# A nanobody against a DUF4258 domain-containing protein

The binder covers a mixed surface of the target, a DUF4258 domain-containing protein. Helices and strands supply aromatic and aliphatic side chains interspersed with lysines, and a polar loop carries both positive and negative charge.

Target sequence: MNKIRFEVRSTLDVMIRTTEEYWELITELKHPIIKKYENEVKETLQDPDEVRVSKKDSTVFLYYKQYRRLKMRYICVLTKRLNSEGFIISAYLADKIKKGNIIWQKKS

Starting nanobody: QVQLVESGGGLVQPGGSLRLSCAASGRIDDGFEMNWVRQPPGKGLEWVSGIILSIDFPTYADSVEGRFTIIRDNDKKMVYLQMTSLKTEDTAVYYCARTDLRDGRLDYEGQGTQVTVSS

This is the structural model for those sequences.
């Protein structure tokens, strides 16, 4: 059984989690820079600037939050919703790639 | 359980091109990401590229972005890595790997395919 690393309630009121093994895949192999931004990944899920749904798969949601200290780049957290739960499937930095249809946006 | 067989490696000069192939005998569907990882001589595994199959979403390591393209053919259960502008630091054994999106388990059981970039 995979040990849960963390679980947070997203701005869409969905519990989103990741396991120790999956987080290691993201931070030790795929996107090492994310390793030092675990708190920002959680924050991006809890208080994003916007959330989009994938045009190709309505169970995939993209949470974006822009950070000044990252030279105005975004942390993007991709999640997959299965039944009543969500799972992190990727997390990375992006400077201008916005995919999907907007379904939630923070008011200014 | 999945069998992944890599092919297409070889000896190539710097600046050259190669296309690696990965043939899968098991499930490669919307619950998976397909990846290329590589092991340079005397070093550990290094992730190269991946594609989340359900959304056709390719990603690349910084060191290969703009030079490599990951391609899937779901009907033939094939994934390819089109490599261009090859450099000596691209020398490695390349493995195809499947990631289960729910738990992050990375499956790579093939022998890999050797890519050697040398003048």

Numbering runs sequentially along each chain, with no antibody scheme. All structures and outcomes here are computed predictions, untested by experiment.

At the start, binder E33 and D56 form salt bridges with target K30 and K56, respectively, while binder W47, F57 and L101 make nonpolar contacts. Each mutant is made from, and compared with, the best design so far, called the reference.

## L106->K

With L106->K, predicted binding is weaker. The leucine only grazes target L29, and the lysine finds no lasting partner, so the added charge appears to earn nothing.

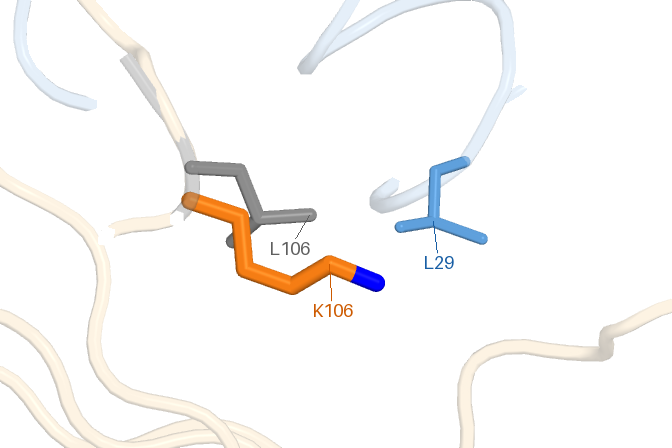
L106->K near target L29, with the old side chain gray, the new one orange and the target blue. Dashes in these pictures mark polar contacts in a single prediction; only those that persist from model to model count as bonds in the text.

## S54->K/G104->L

The modelled interface deteriorates with S54->K/G104->L. In the reference, binder S54 hydrogen-bonds to target D57, and binder G104 skims target Y22 and L25. The mutant cannot be placed reliably, leaving the cause uncertain.

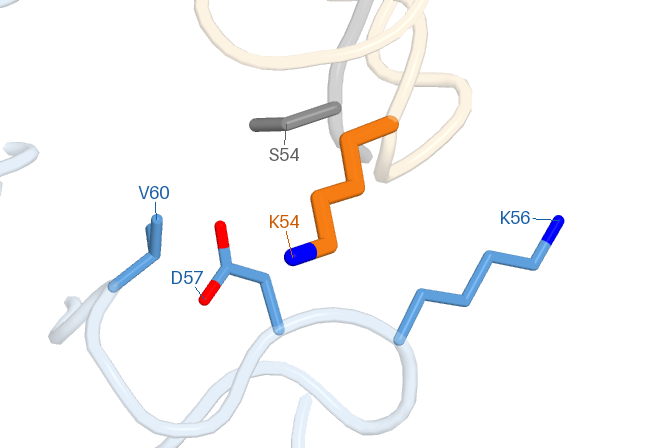
S54->K beside target K56, D57 and V60.

## T99->A

T99->A makes predicted binding much stronger, and this mutant becomes the reference. Threonine rests against target L25, whereas alanine only brushes that helical residue and its neighbour Y22. Elsewhere, binder D30 gains a salt bridge to target K80 as binder D56 loses its own. The smaller side chain may let the nanobody settle differently.

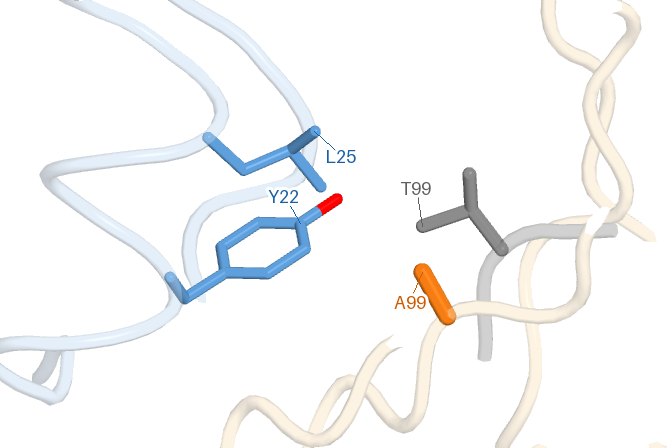
T99->A with target Y22 and L25.

## D103->G/G104->Q

Predicted binding weakens with D103->G/G104->Q. Binder position 103 keeps its backbone hydrogen bond to target N2, and the glutamine adds bonds to target N2, T18, T19 and I88. However, binder D30 loses its salt bridge and binder I52 leaves target V60. New hydrogen bonds must repay the cost of displacing water, and these may not offset the losses.

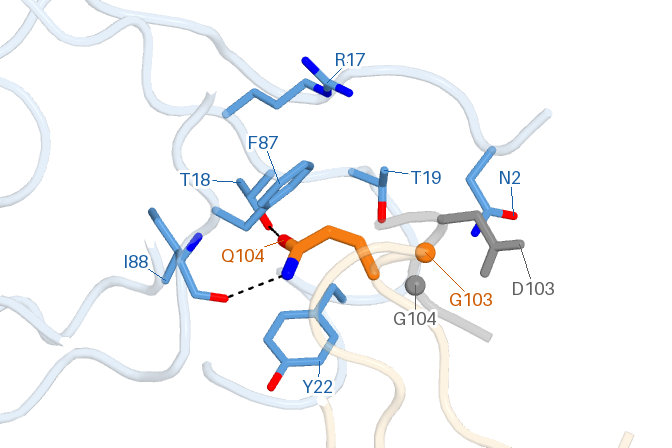
D103->G/G104->Q among target N2, T18, T19, Y22, F87 and I88.

## I55->S/D103->S

The modelled interface improves with I55->S/D103->S, and both changes are carried forward. Binder I55 had leaned on target K56, and the backbone of binder D103 had bonded to target N2. Both serines make only light contact, which does not explain the gain.

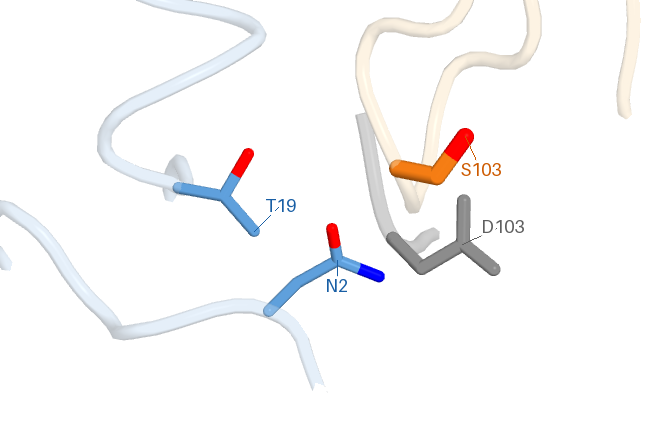
D103->S near target N2 and T19.

## F57->H/R102->F/S103->T

F57->H/R102->F/S103->T gives much weaker predicted binding. Binder F57 spreads across a patch that includes target V53, L62 and L78, while histidine engages only target S54. The new phenylalanine retains arginine's partners, target L82 and F87, and the threonine backbone bonds to target N2 and T19. Lost nonpolar packing is a plausible cause, though no change is isolated.

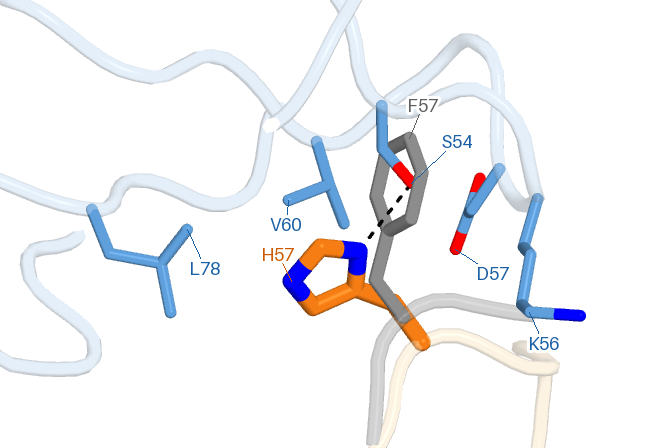
F57->H with target S54, K56, D57, V60 and L78, the old binder laid onto the new pose.

## G31->L/E33->R/G104->K

With G31->L/E33->R/G104->K, the modelled interface deteriorates sharply, and no dependable pose emerges. Both glycines had scarcely met the target, but binder E33 had paired with target K30. Arginine would turn that attraction into repulsion, which may contribute.

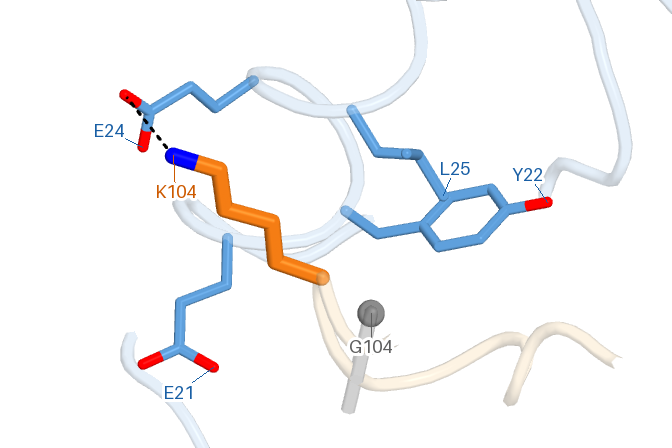
G104->K beside target E21, Y22, E24 and L25.

## T59->Y/L101->M

Predicted binding is much weaker for T59->Y/L101->M. The tyrosine firms up a marginal contact with target L78. Methionine keeps leucine's contacts with target K80 and I89 but loses target Y22. A branched side chain may fit better between helix and strands, although the tyrosine could equally be responsible.

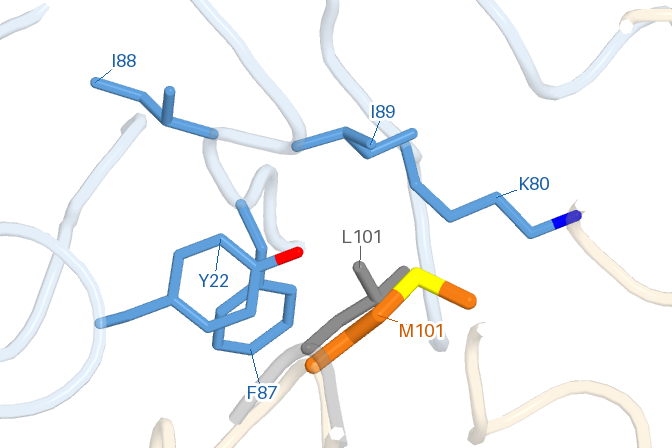
L101->M among target Y22, K80, F87, I88 and I89.

## S55->D/R102->F

S55->D/R102->F greatly weakens predicted binding. Aspartate replaces a lightly touching serine and forms a salt bridge with target K56, while phenylalanine keeps target F87 but loses L82. The new acid may also be uncomfortably near target D57.

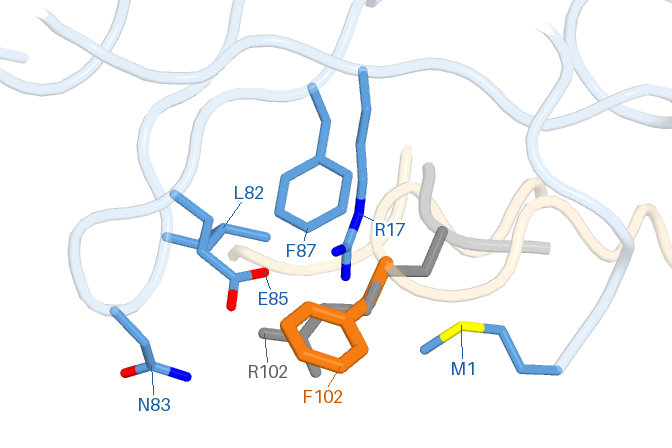
R102->F with target R17, L82, N83, E85 and F87.

## I52->K/F57->D/G104->W

The modelled interface deteriorates severely with I52->K/F57->D/G104->W, and the mutant has no trustworthy placement. Binder I52 had covered target V60 and I89, and binder F57 had covered target L62 and L78. Charges probably suit these nonpolar surfaces poorly, and tryptophan adds bulk where there was no side chain.

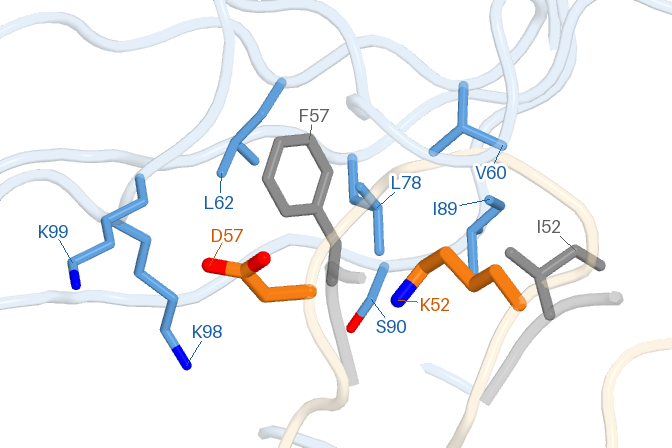
I52->K/F57->D near target V60, L62, L78 and I89, the mutant laid onto the earlier design's pose.

## D56->Y/T59->M/G104->L

For D56->Y/T59->M/G104->L, predicted binding is far weaker. Tyrosine gives up the aspartate's hydrogen bonds to target S54 and the K55 backbone, and methionine remains as peripheral as threonine. Leucine reaches target T18, T19, Y22 and F87, but binder R102 loses hold of that phenylalanine.

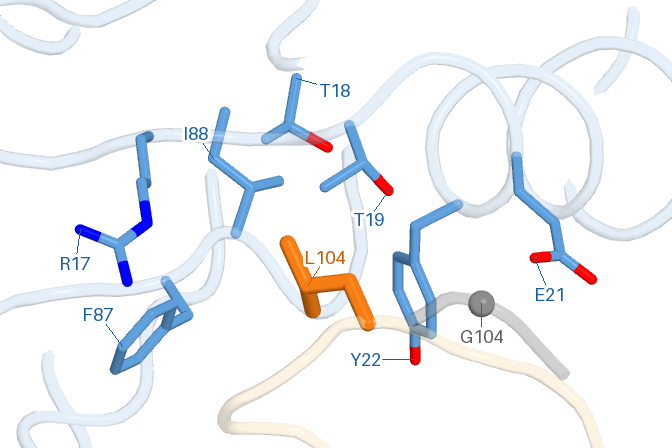
G104->L among target T18, T19, Y22 and F87.

## D56->T

D56->T alone makes predicted binding much weaker. Threonine merely brushes target S54 and K56, reproducing none of the aspartate's hydrogen bonds to that loop. This suggests that losing them also hurts the preceding mutant.

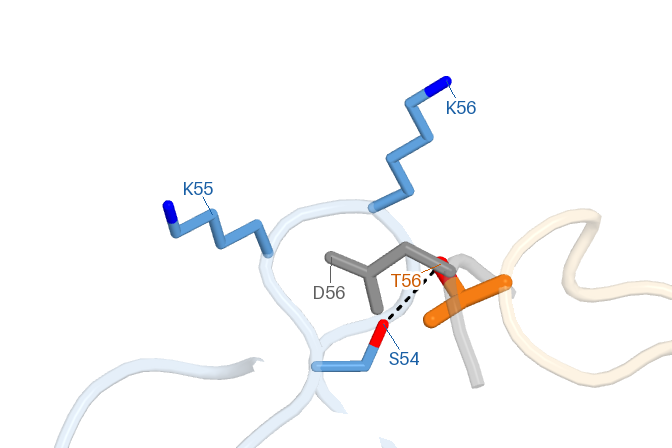
D56->T beside target S54, K55 and K56.

## G104->H

The modelled interface deteriorates with G104->H. Histidine lies against target E21, Y22 and L25, on a helix that glycine hardly reaches, but binder D56 loses its packing against target K55. Filling this space may shift the binder at a cost elsewhere.

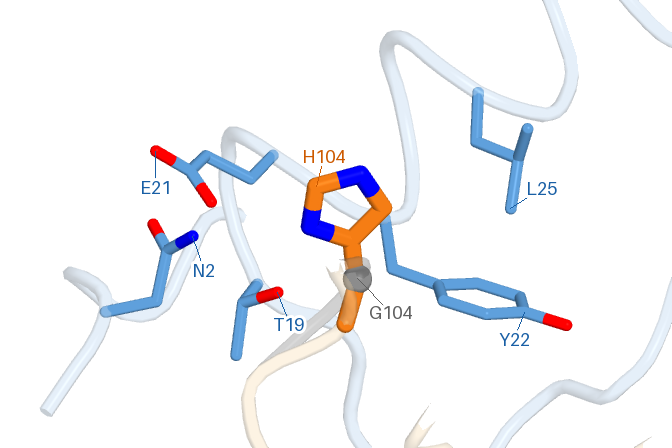
G104->H with target E21, Y22 and L25.

## L53->N

L53->N leaves predicted binding about the same, so the reference stands. Asparagine turns a glancing contact with target D57 into a hydrogen bond, perhaps worth no more than the bonds to water it replaces.

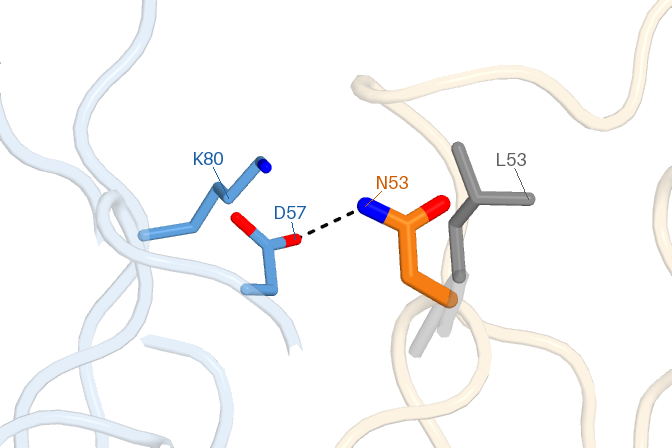
L53->N near target D57 and K80.

## F57->H/L101->I/L106->W

Predicted binding is essentially unchanged by F57->H/L101->I/L106->W, which is not kept. Histidine covers less than phenylalanine but bonds to the backbone of target K99. Isoleucine retains leucine's partners and adds target L82 and F87, and tryptophan settles on target L25 and L29, previously just grazed. Gains and losses may cancel.

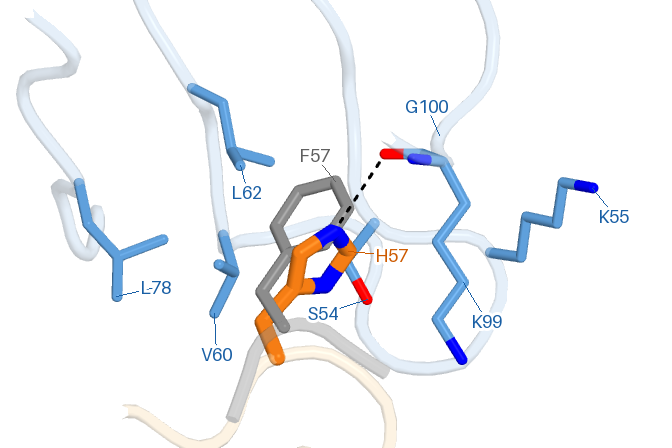
F57->H among target S54, L62, L78 and K99.

## E33->D/G104->Y

With E33->D/G104->Y, the modelled interface deteriorates greatly. Aspartate preserves the salt bridge to target K30 and adds a hydrogen bond to target Y22, while the new tyrosine, like glycine, makes little contact. Binder D56 alters its grip on the target loop, but the contacts do not clearly explain so large a loss.

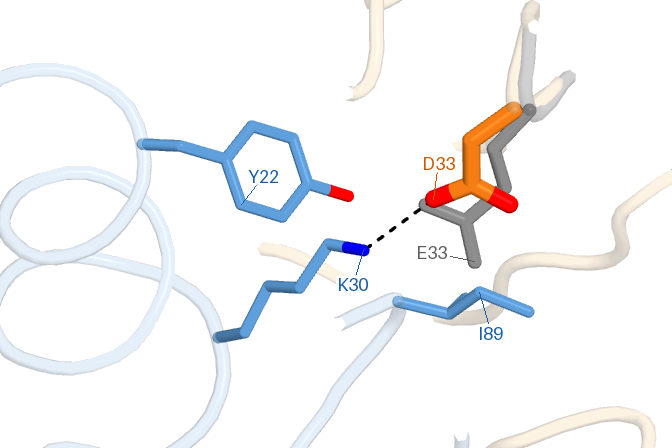
E33->D with target Y22, K30 and I89.

## D56->G/R102->M/L106->R

Predicted binding is stronger with D56->G/R102->M/L106->R, which becomes the reference. Methionine preserves the packing against target L82 and F87 without a charge. Where leucine had little contact, binder R106 lies along target E21 and L25, its backbone bonding to the glutamate. Glycine surrenders the aspartate's hydrogen bonds, but binder S55 gains one to target D57, possibly helped by a more flexible backbone. The credit belongs to the combination.

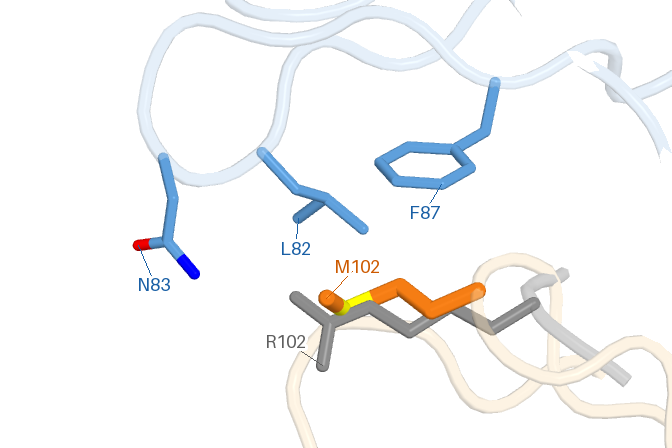
R102->M beside target L82, N83 and F87.

## P58->T/A99->F/M102->V

P58->T/A99->F/M102->V weakens predicted binding. Threonine loses proline's contact with target K56. Valine keeps target F87 and gains a backbone bond to target R17, but lets go of target L82. Phenylalanine extends from target Y22 to L25 while binder R106 loses its packing on that helix, suggesting competition for space.

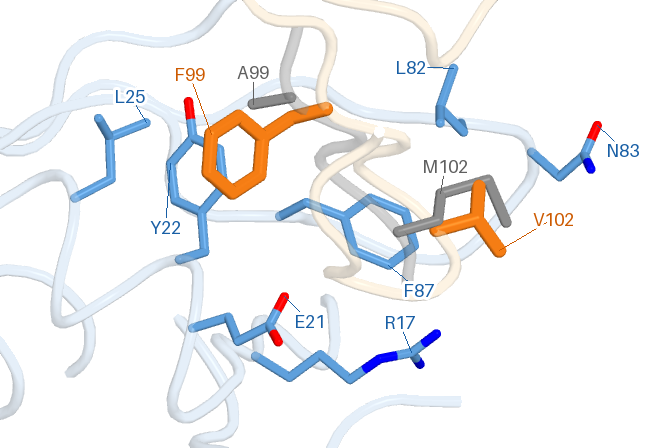
A99->F/M102->V with target R17, Y22, L25, L82 and F87.

## What the target wants from a binder

The best design overall combines I55->S/D56->G/T99->A/R102->M/D103->S/L106->R. Its interface is modelled with confidence, and its predicted binding is much stronger than that of the starting nanobody.

Final sequence: QVQLVESGGGLVQPGGSLRLSCAASGRIDDGFEMNWVRQPPGKGLEWVSGIILSSGFPTYADSVEGRFTIIRDNDKKMVYLQMTSLKTEDTAVYYCARADLMSGRRDYEGQGTQVTVSS

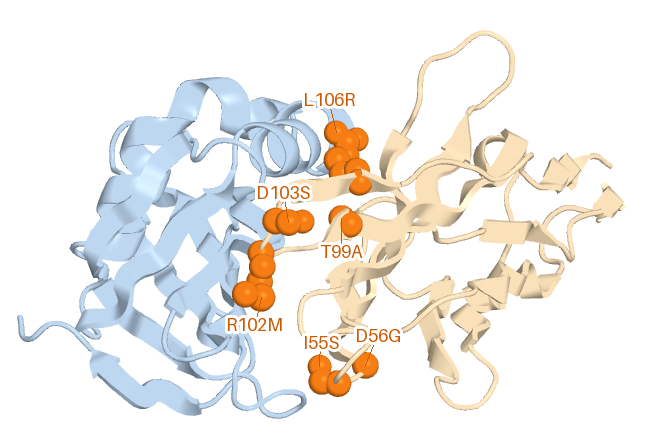
The final complex, with the target pale blue, the binder pale orange and side chains that differ from the start as orange spheres.

The predictions favor nonpolar cover for the target's strands: binder I52 and L101 on target I89, binder F57 on target V60 and L78, and binder M102 on target L82 and F87. Along the helical surface, they favor a small residue at binder position 99, where alanine is the only change that helps in isolation. Nearby, the acidic binder E33 pairs with target K30, binder W47 covers target L29, and the long binder R106 reaches target E21 and L25.

At the target's polar loop, the favored designs keep a hydrogen bond, in the later ones through binder D56 or through S55 with glycine beside it. Threonine at binder position 56 is disfavored.

Binder position 104 appears best left as glycine, since every mutant that enlarges it fares worse, although only histidine is tested alone. Combined changes also argue, less directly, against charges at binder positions 52 and 57, arginine at 33 and phenylalanine at 102. Throughout, extra contacts are no guarantee of stronger predicted binding, and each has to be weighed against what it displaces.